The surface of the large ribosomal subunit protein bL21, here from an unclassified Candidatus Saccharibacteria, posed a mixed chemical problem. Its strands and loops presented greasy side chains, which favor burial, beside polar backbone groups, which need hydrogen-bond partners once water is displaced. An 88-residue minibinder had to accommodate both. Every structure and outcome described here was computed, so all statements about binding are predictions rather than measurements.

Target sequence: MADKTTKKAVIATGGKQYLVSEGETLLVELLTPAKDASFEALMVIDGDNVTVGAPIVEGVKVTADITEQVVKADKITAIRYKAKKRVHKTKGHRQRHTQIKITKIS

Starting binder: SLLRDYLERVMRELKGEKSPNGYAVLRSRFRMPSGKEGYLYVIYSPKKDRFKFYLRDESGKVIEFNSPEELEEYFEENGIEVEEIIEN

Predicted structure:
Amino acid sequence: MADKTTKKAVIATGGKQYLVSEGETLLVELLTPAKDASFEALMVIDGDNVTVGAPIVEGVKVTADITEQVVKADKITAIRYKAKKRVHKTKGHRQRHTQIKITKIS
Amino acid sequence: SLLRDYLERVMRELKGEKSPNGYAVLRSRFRMPSGKEGYLYVIYSPKKDRFKFYLRDESGKVIEFNSPEELEEYFEENGIEVEEIIEN
Repeated sequence: MADKTTKKAVIATGGKQYLVSEGETLLVELLTPAKDASFEALMVIDGDNVTVGAPIVEGVKVTADITEQVVKADKITAIRYKAKKRVHKTKGHRQRHTQIKITKIS
Repeated sequence: SLLRDYLERVMRELKGEKSPNGYAVLRSRFRMPSGKEGYLYVIYSPKKDRFKFYLRDESGKVIEFNSPEELEEYFEENGIEVEEIIEN
């Protein structure tokens, strides 16, 4: 029970999930160009109150500002695992992300 | 078991993931032989090196666990058999 005083929500975008809090800045998979973004909440942790959606928590939205539309990430780890399988259609590519700042978890 | 193998794989993957905000999260939907479904969240905090698990069963009840063993024990004690697990 790390921090029960901060409301958190799980959002999904780009095939990944993120546990976020209001005011937090994070990198997510690249988003369509826009000034802001809105997400459904898959799960909300509000103190001792945990709500899990099936698949979404109805009535809860997570809004964010897009603070940097495109940010490129380093792929150093991927370069060192050339023998790893899982195919790598192309090697050494740099993933592009969008930086967002969570404005409200309602 | 299917659940144990799944949890071991997910925990390993979440530990190796570069978290954008200090948490790594994976949601899965599981299906029982009866056709009923539930949701399972695995959340990893690299800062604390800790996992949390949240289960939502088909009735909407939410249960929190602090270890994969507690989660497996709950499934066993409540007769929850997992036929399939689907990520996302």

The starting design, which served as the first lead, laid its sheet against target residues including V10, L19, M43 and V52. Below, residues belong to the binder unless assigned to the target.

Round 1 combined R56V+E64M. R56, on the third strand, had hydrogen-bonded to the backbone of target V52 and packed against target V52 and A54, while E64 had no steady contact. The variant came out far behind in the prediction and could not be placed reliably on the target. Valine lacks arginine's reach and side-chain donors, a plausible cause, though E64M may have contributed.

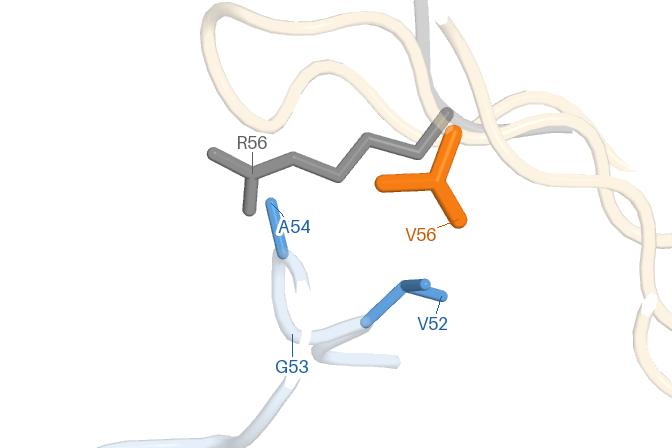
R56V is overlaid on the earlier pose near target V52, G53 and A54, with the old side chain gray, the new one orange and target residues blue. Each close-up shows one of several predicted models, with close polar atoms joined by dashes; the text counts only contacts that most of the models share.

Round 2 tried K18E+Y41L. Loop residue K18 had no lasting contact, whereas Y41, on the second strand, lay against target V10, L42, M43 and V52 and hydrogen-bonded to that L42's backbone. The pair came out ahead in the prediction and became the current lead. E18 stayed off the target, and L41 touched only target M43 and V52. Meanwhile R27 gained hydrogen bonds to the backbone of target L42 and G53, plus packing against target P55. The smaller leucine may have made room for it, although neither mutation was tested alone.

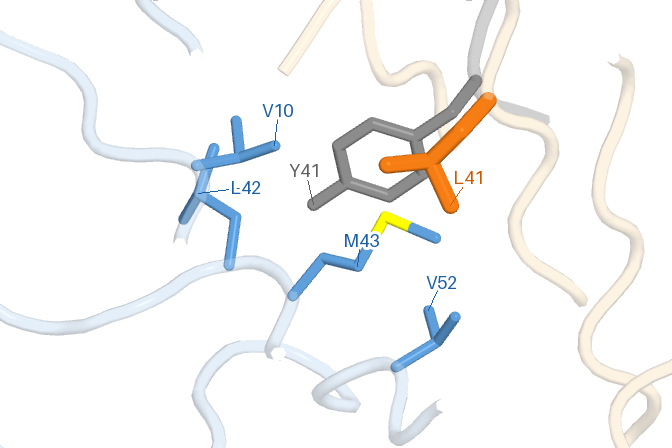
Y41L is shown with target V10, L42, M43 and V52.

In round 3 came N21I+Y54D. From its loop, N21 had hydrogen-bonded to target E24 and the backbone of target L19; Y54, on the third strand, had covered target M43 and V50. The prediction put this variant far behind the current lead, with no dependable binding arrangement. Either change could have been responsible: isoleucine's side chain cannot hydrogen-bond, and aspartate brought charge to a greasy patch.

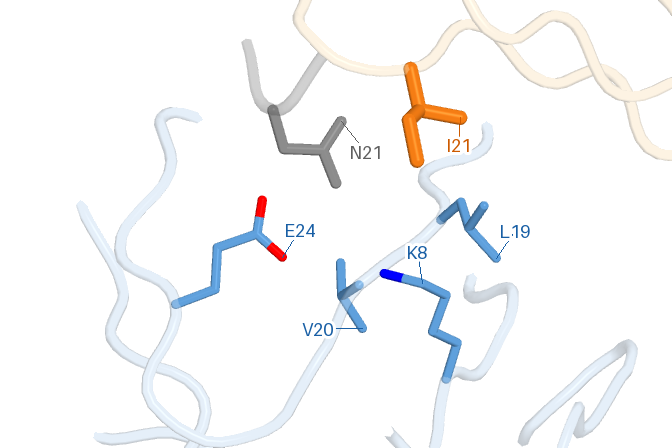
N21I is overlaid on the earlier pose beside target K8, L19, V20 and E24.

Round 4 paired Y23Q+N88T. Y23, on the first strand, had rested on target K8 and L19, and the terminal N88 only grazed target Q17. This design came out far behind in the prediction. Q23 kept target L19 but lost target K8, T88 still grazed target Q17, and P20 picked up target L27. Glutamine probably replaced the ring's broad packing surface poorly.

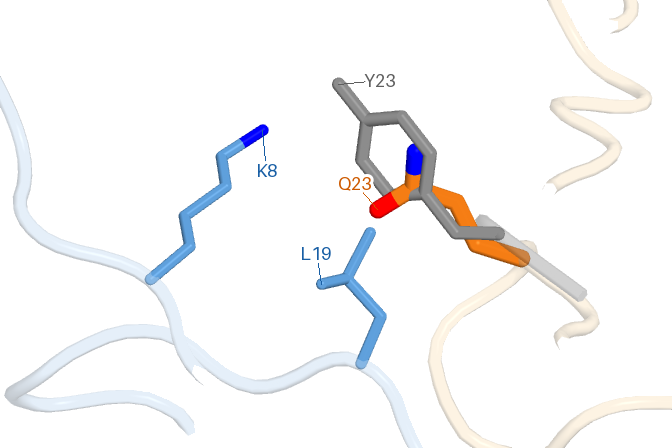
Y23Q is shown with target K8 and L19.

Round 5 tested Y23Q+R56Q, altering both the ring on target K8 and L19 and the arginine on target V52 and A54. In the prediction, it finished far behind. Q23 scarcely reached target L19, while Q56 kept the backbone hydrogen bond and packing at target V52 but lost target A54. N21 also lost both hydrogen bonds, and P20 left target Y18. The two poor results with Y23Q cast suspicion on it without isolating it.

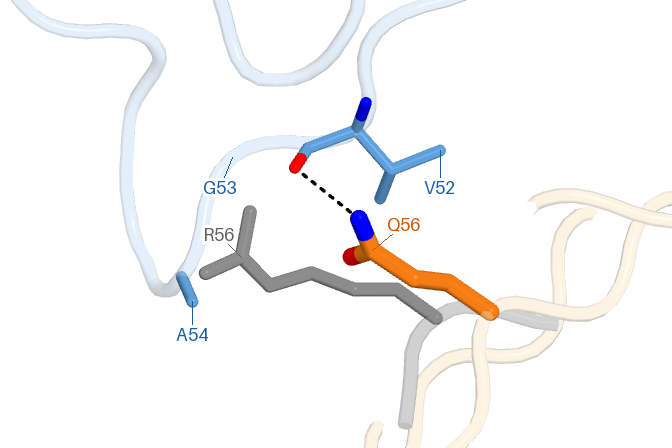
R56Q is shown with target V52, G53 and A54.

Round 6 introduced R27Y+R56H. R27, on the first strand, had bonded through its backbone to target Q17, hydrogen-bonded to the backbone of target L42, G53 and P55, and packed on that L42 and P55. R56 had held target V52 and A54. The variant fell far behind in the prediction. Y27 kept only the target Q17 bond and target L42 packing, and H56 merely leaned on target V52. The binder shifted, losing P20's contact with target Y18 and N21's hydrogen bonds. The rings apparently could not serve backbone carbonyls as the flexible arginines had.

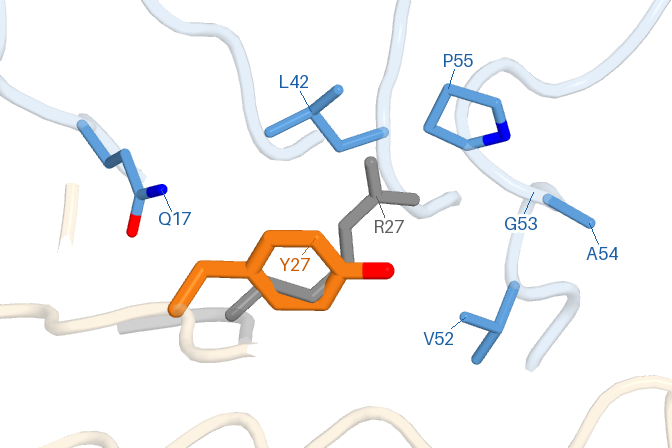
R27Y is shown with target Q17, L42, V52, G53, A54 and P55.

Round 7 made G16L+R27K. G16, in the first helix, had no steady contact, and R27 engaged target Q17, L42, G53 and P55. This combination came out ahead in the prediction and took over as the current lead. K27 preserved all of those hydrogen bonds, giving up only packing on target P55, and L16 remained off the interface. The contacts did not explain the gain. Lysine's compact ammonium group may have fitted the carbonyls better, or leucine may have steadied the helix.

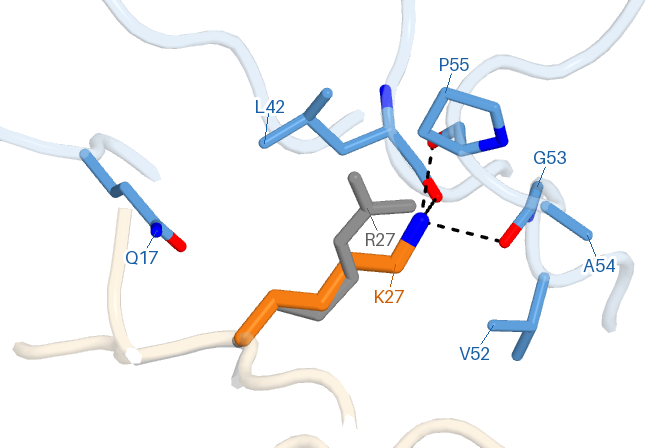
R27K is shown with target Q17, L42, V52, G53, A54 and P55.

Round 8 brought I43L+N66D. I43, on the second strand, had bridged target L19 and M43, while loop residue N66 had no regular partner. The result came out behind in the prediction. L43 touched only target L19, D66 gained nothing, and P20 lost target Y18. Isoleucine's branching may have suited the strand better, but the added charge could also have mattered.

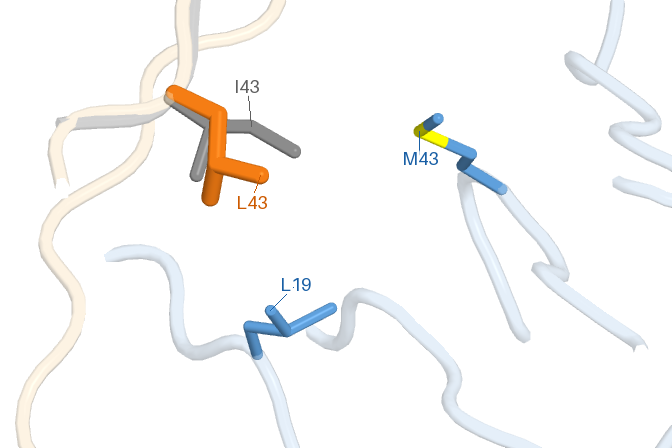
I43L is shown with target L19 and M43.

Round 9 joined K27S+Y54F. K27 had bonded to target Q17, L42, G53 and P55, and Y54 had packed on target M43 and V50. The prediction left the pair far behind. F54 kept its partners and added target V52, but S27 only brushed target Q17, and the binder moved, shedding contacts at P20 and N21. Serine, too short to reach the carbonyls, was the likelier cause.

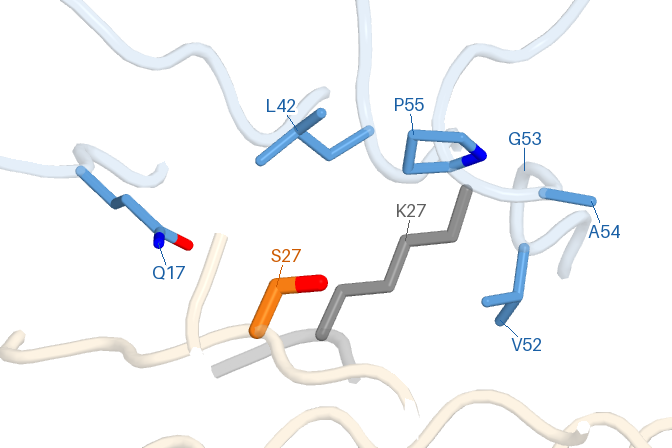
K27S is shown with target Q17, L42, V52, G53, A54 and P55.

Round 10 changed only K15R, at a first-helix position without steady target contact. It came out about level in the prediction, and the current lead stayed. R15 made no contact either, as seemed reasonable for a charge-preserving swap away from the interface.

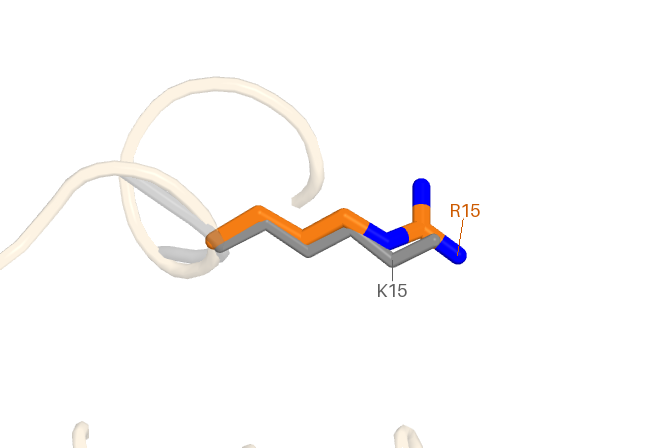
K15R is shown with no target residue near enough to draw.

Round 11 tested P46F, in a loop where proline had no consistent contact. The mutation came out ahead in the prediction and was carried forward in the current lead. F46 packed against target Y81, itself in a loop. This single change earned the credit, probably because the larger aromatic side chain extended the interface to a ring that proline had not reached.

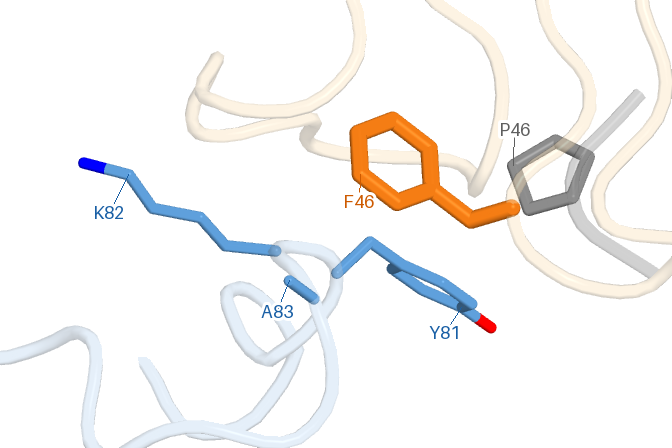
P46F is shown with target Y81, K82 and A83.

Round 12 made K27E, replacing the lysine that engaged target Q17 and the backbone of target L42, G53 and P55. It landed far behind in the prediction. The binder adopted a different pose, with E27 only skimming target Q17, Y18 and L19. A carboxylate cannot donate hydrogen bonds to carbonyl oxygens and tends to repel them, so the charge reversal likely removed an anchor.

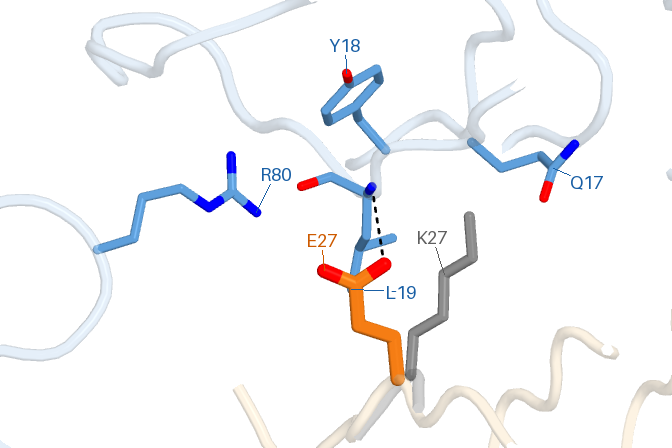
K27E is shown near target Q17, Y18, L19 and R80, with the old binder overlaid on the new pose.

Round 13 tried G22A, at a loop glycine that lightly touched target Y81. The variant came out far behind in the prediction, and no trustworthy pose emerged. So faint a contact hardly explained this. The turn may have required backbone angles that favor glycine, or lacked room for a methyl group.

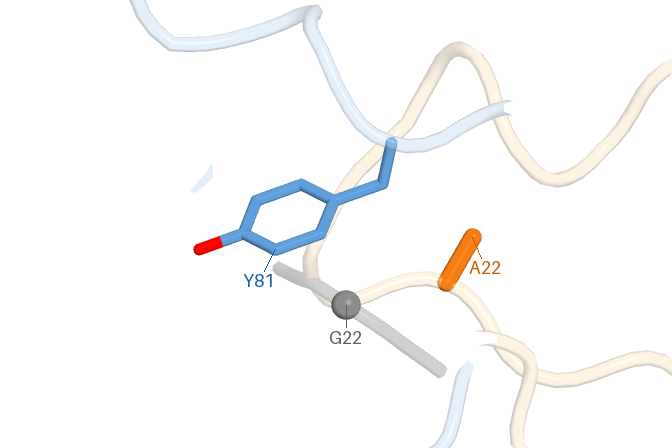
G22A is overlaid on the earlier pose beside target Y81.

Round 14 combined L26A+K52S. L26, on the first strand, had just grazed target Q17, and K52, on the third, had no steady contact. The prediction placed the design far behind. A26 still grazed target Q17, and S52 brushed target M1. The binder shifted, with I43 gaining target M43 while P20 lost target Y18 and N21 lost its hydrogen bonds. Smaller side chains may have weakened the binder's own sheet.

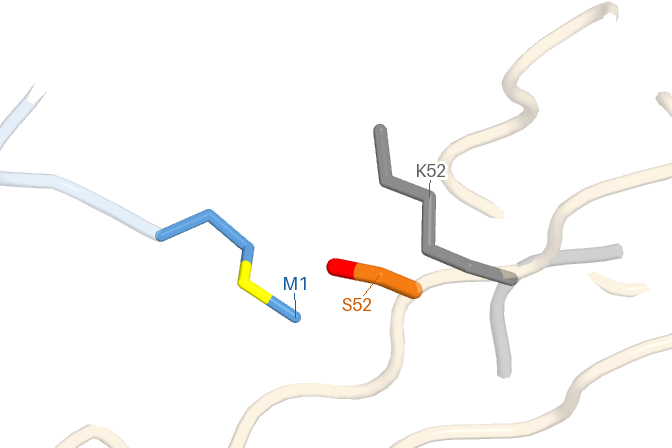
K52S is shown with target M1.

Round 15 applied R56F+V62S. R56 had hydrogen-bonded to target V52 and packed on it and target A54; V62, on the fourth strand, also touched that V52. This pair trailed far behind in the prediction. F56 spread over target M43, V50 and V52 without the hydrogen bond, and S62 lost contact. As the binder shifted, P20, I43 and Y54 each lost a packing partner. The new greasy contacts apparently could not repay these losses.

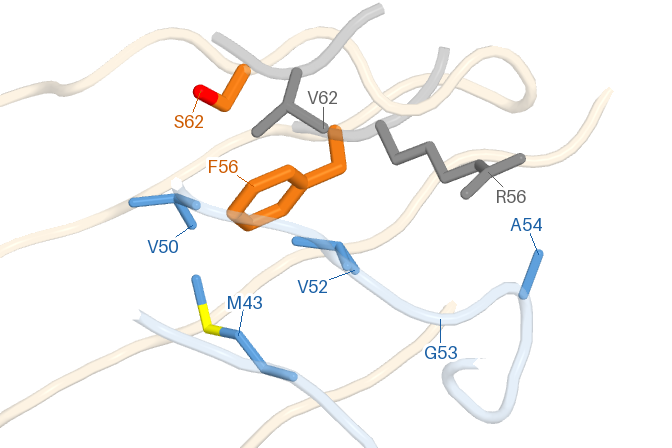
R56F and V62S are shown with target M43, V50, V52, G53 and A54.

Round 16 tested K27F+E64K. K27 had bonded to target Q17, L42, G53 and P55, while E64, on the fourth strand, had no steady partner. The variant came out far behind in the prediction. F27 kept the backbone bond to target Q17 and packed on target L42 and V52, but the other hydrogen bonds vanished; K64 made no contact. The pose moved, separating V25 from target Y18 and R56 from target A54. Nonpolar bulk again seemed a poor substitute for a charged donor.

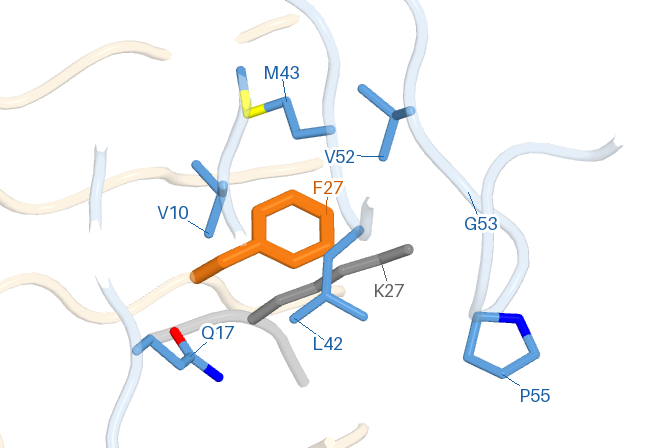
K27F is shown with target V10, Q17, L42, M43, V52, G53 and P55.

The best design was therefore the lead from round 11, carrying G16L+K18E+R27K+Y41L+P46F. It came out far ahead of the start in the prediction, with a confidently modelled interface that included a backbone-to-backbone hydrogen bond between S19 and target Y81.

Final binder: SLLRDYLERVMRELKLEESPNGYAVLKSRFRMPSGKEGYLLVIYSFKKDRFKFYLRDESGKVIEFNSPEELEEYFEENGIEVEEIIEN

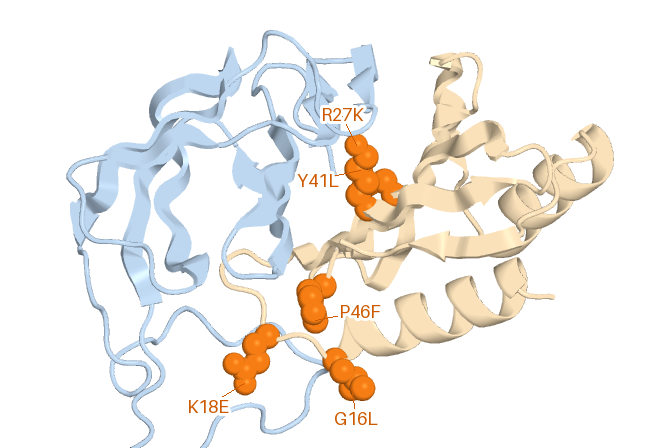
The final complex shows the target in pale blue, the binder in pale orange and the side chains changed from the start as orange spheres.

For this target, the predictions favored a long, positively charged donor at binder position 27, reaching the backbone of target L42, G53 and P55, with leucine nearby at 41. They favored an aromatic ring at 46 against target Y81, and glycine at 22. With less certainty, since those mutations came in pairs, they favored keeping R56 at target V52 and A54, N21 at target L19 and E24, and the packing of Y23, I43, Y54 and V62 over target L19, M43, V50 and V52. The changes to avoid were an acid at 27, added bulk at 22 and, probably, short or ring-shaped replacements at 27 or 56 and polar residues on the greasy patch.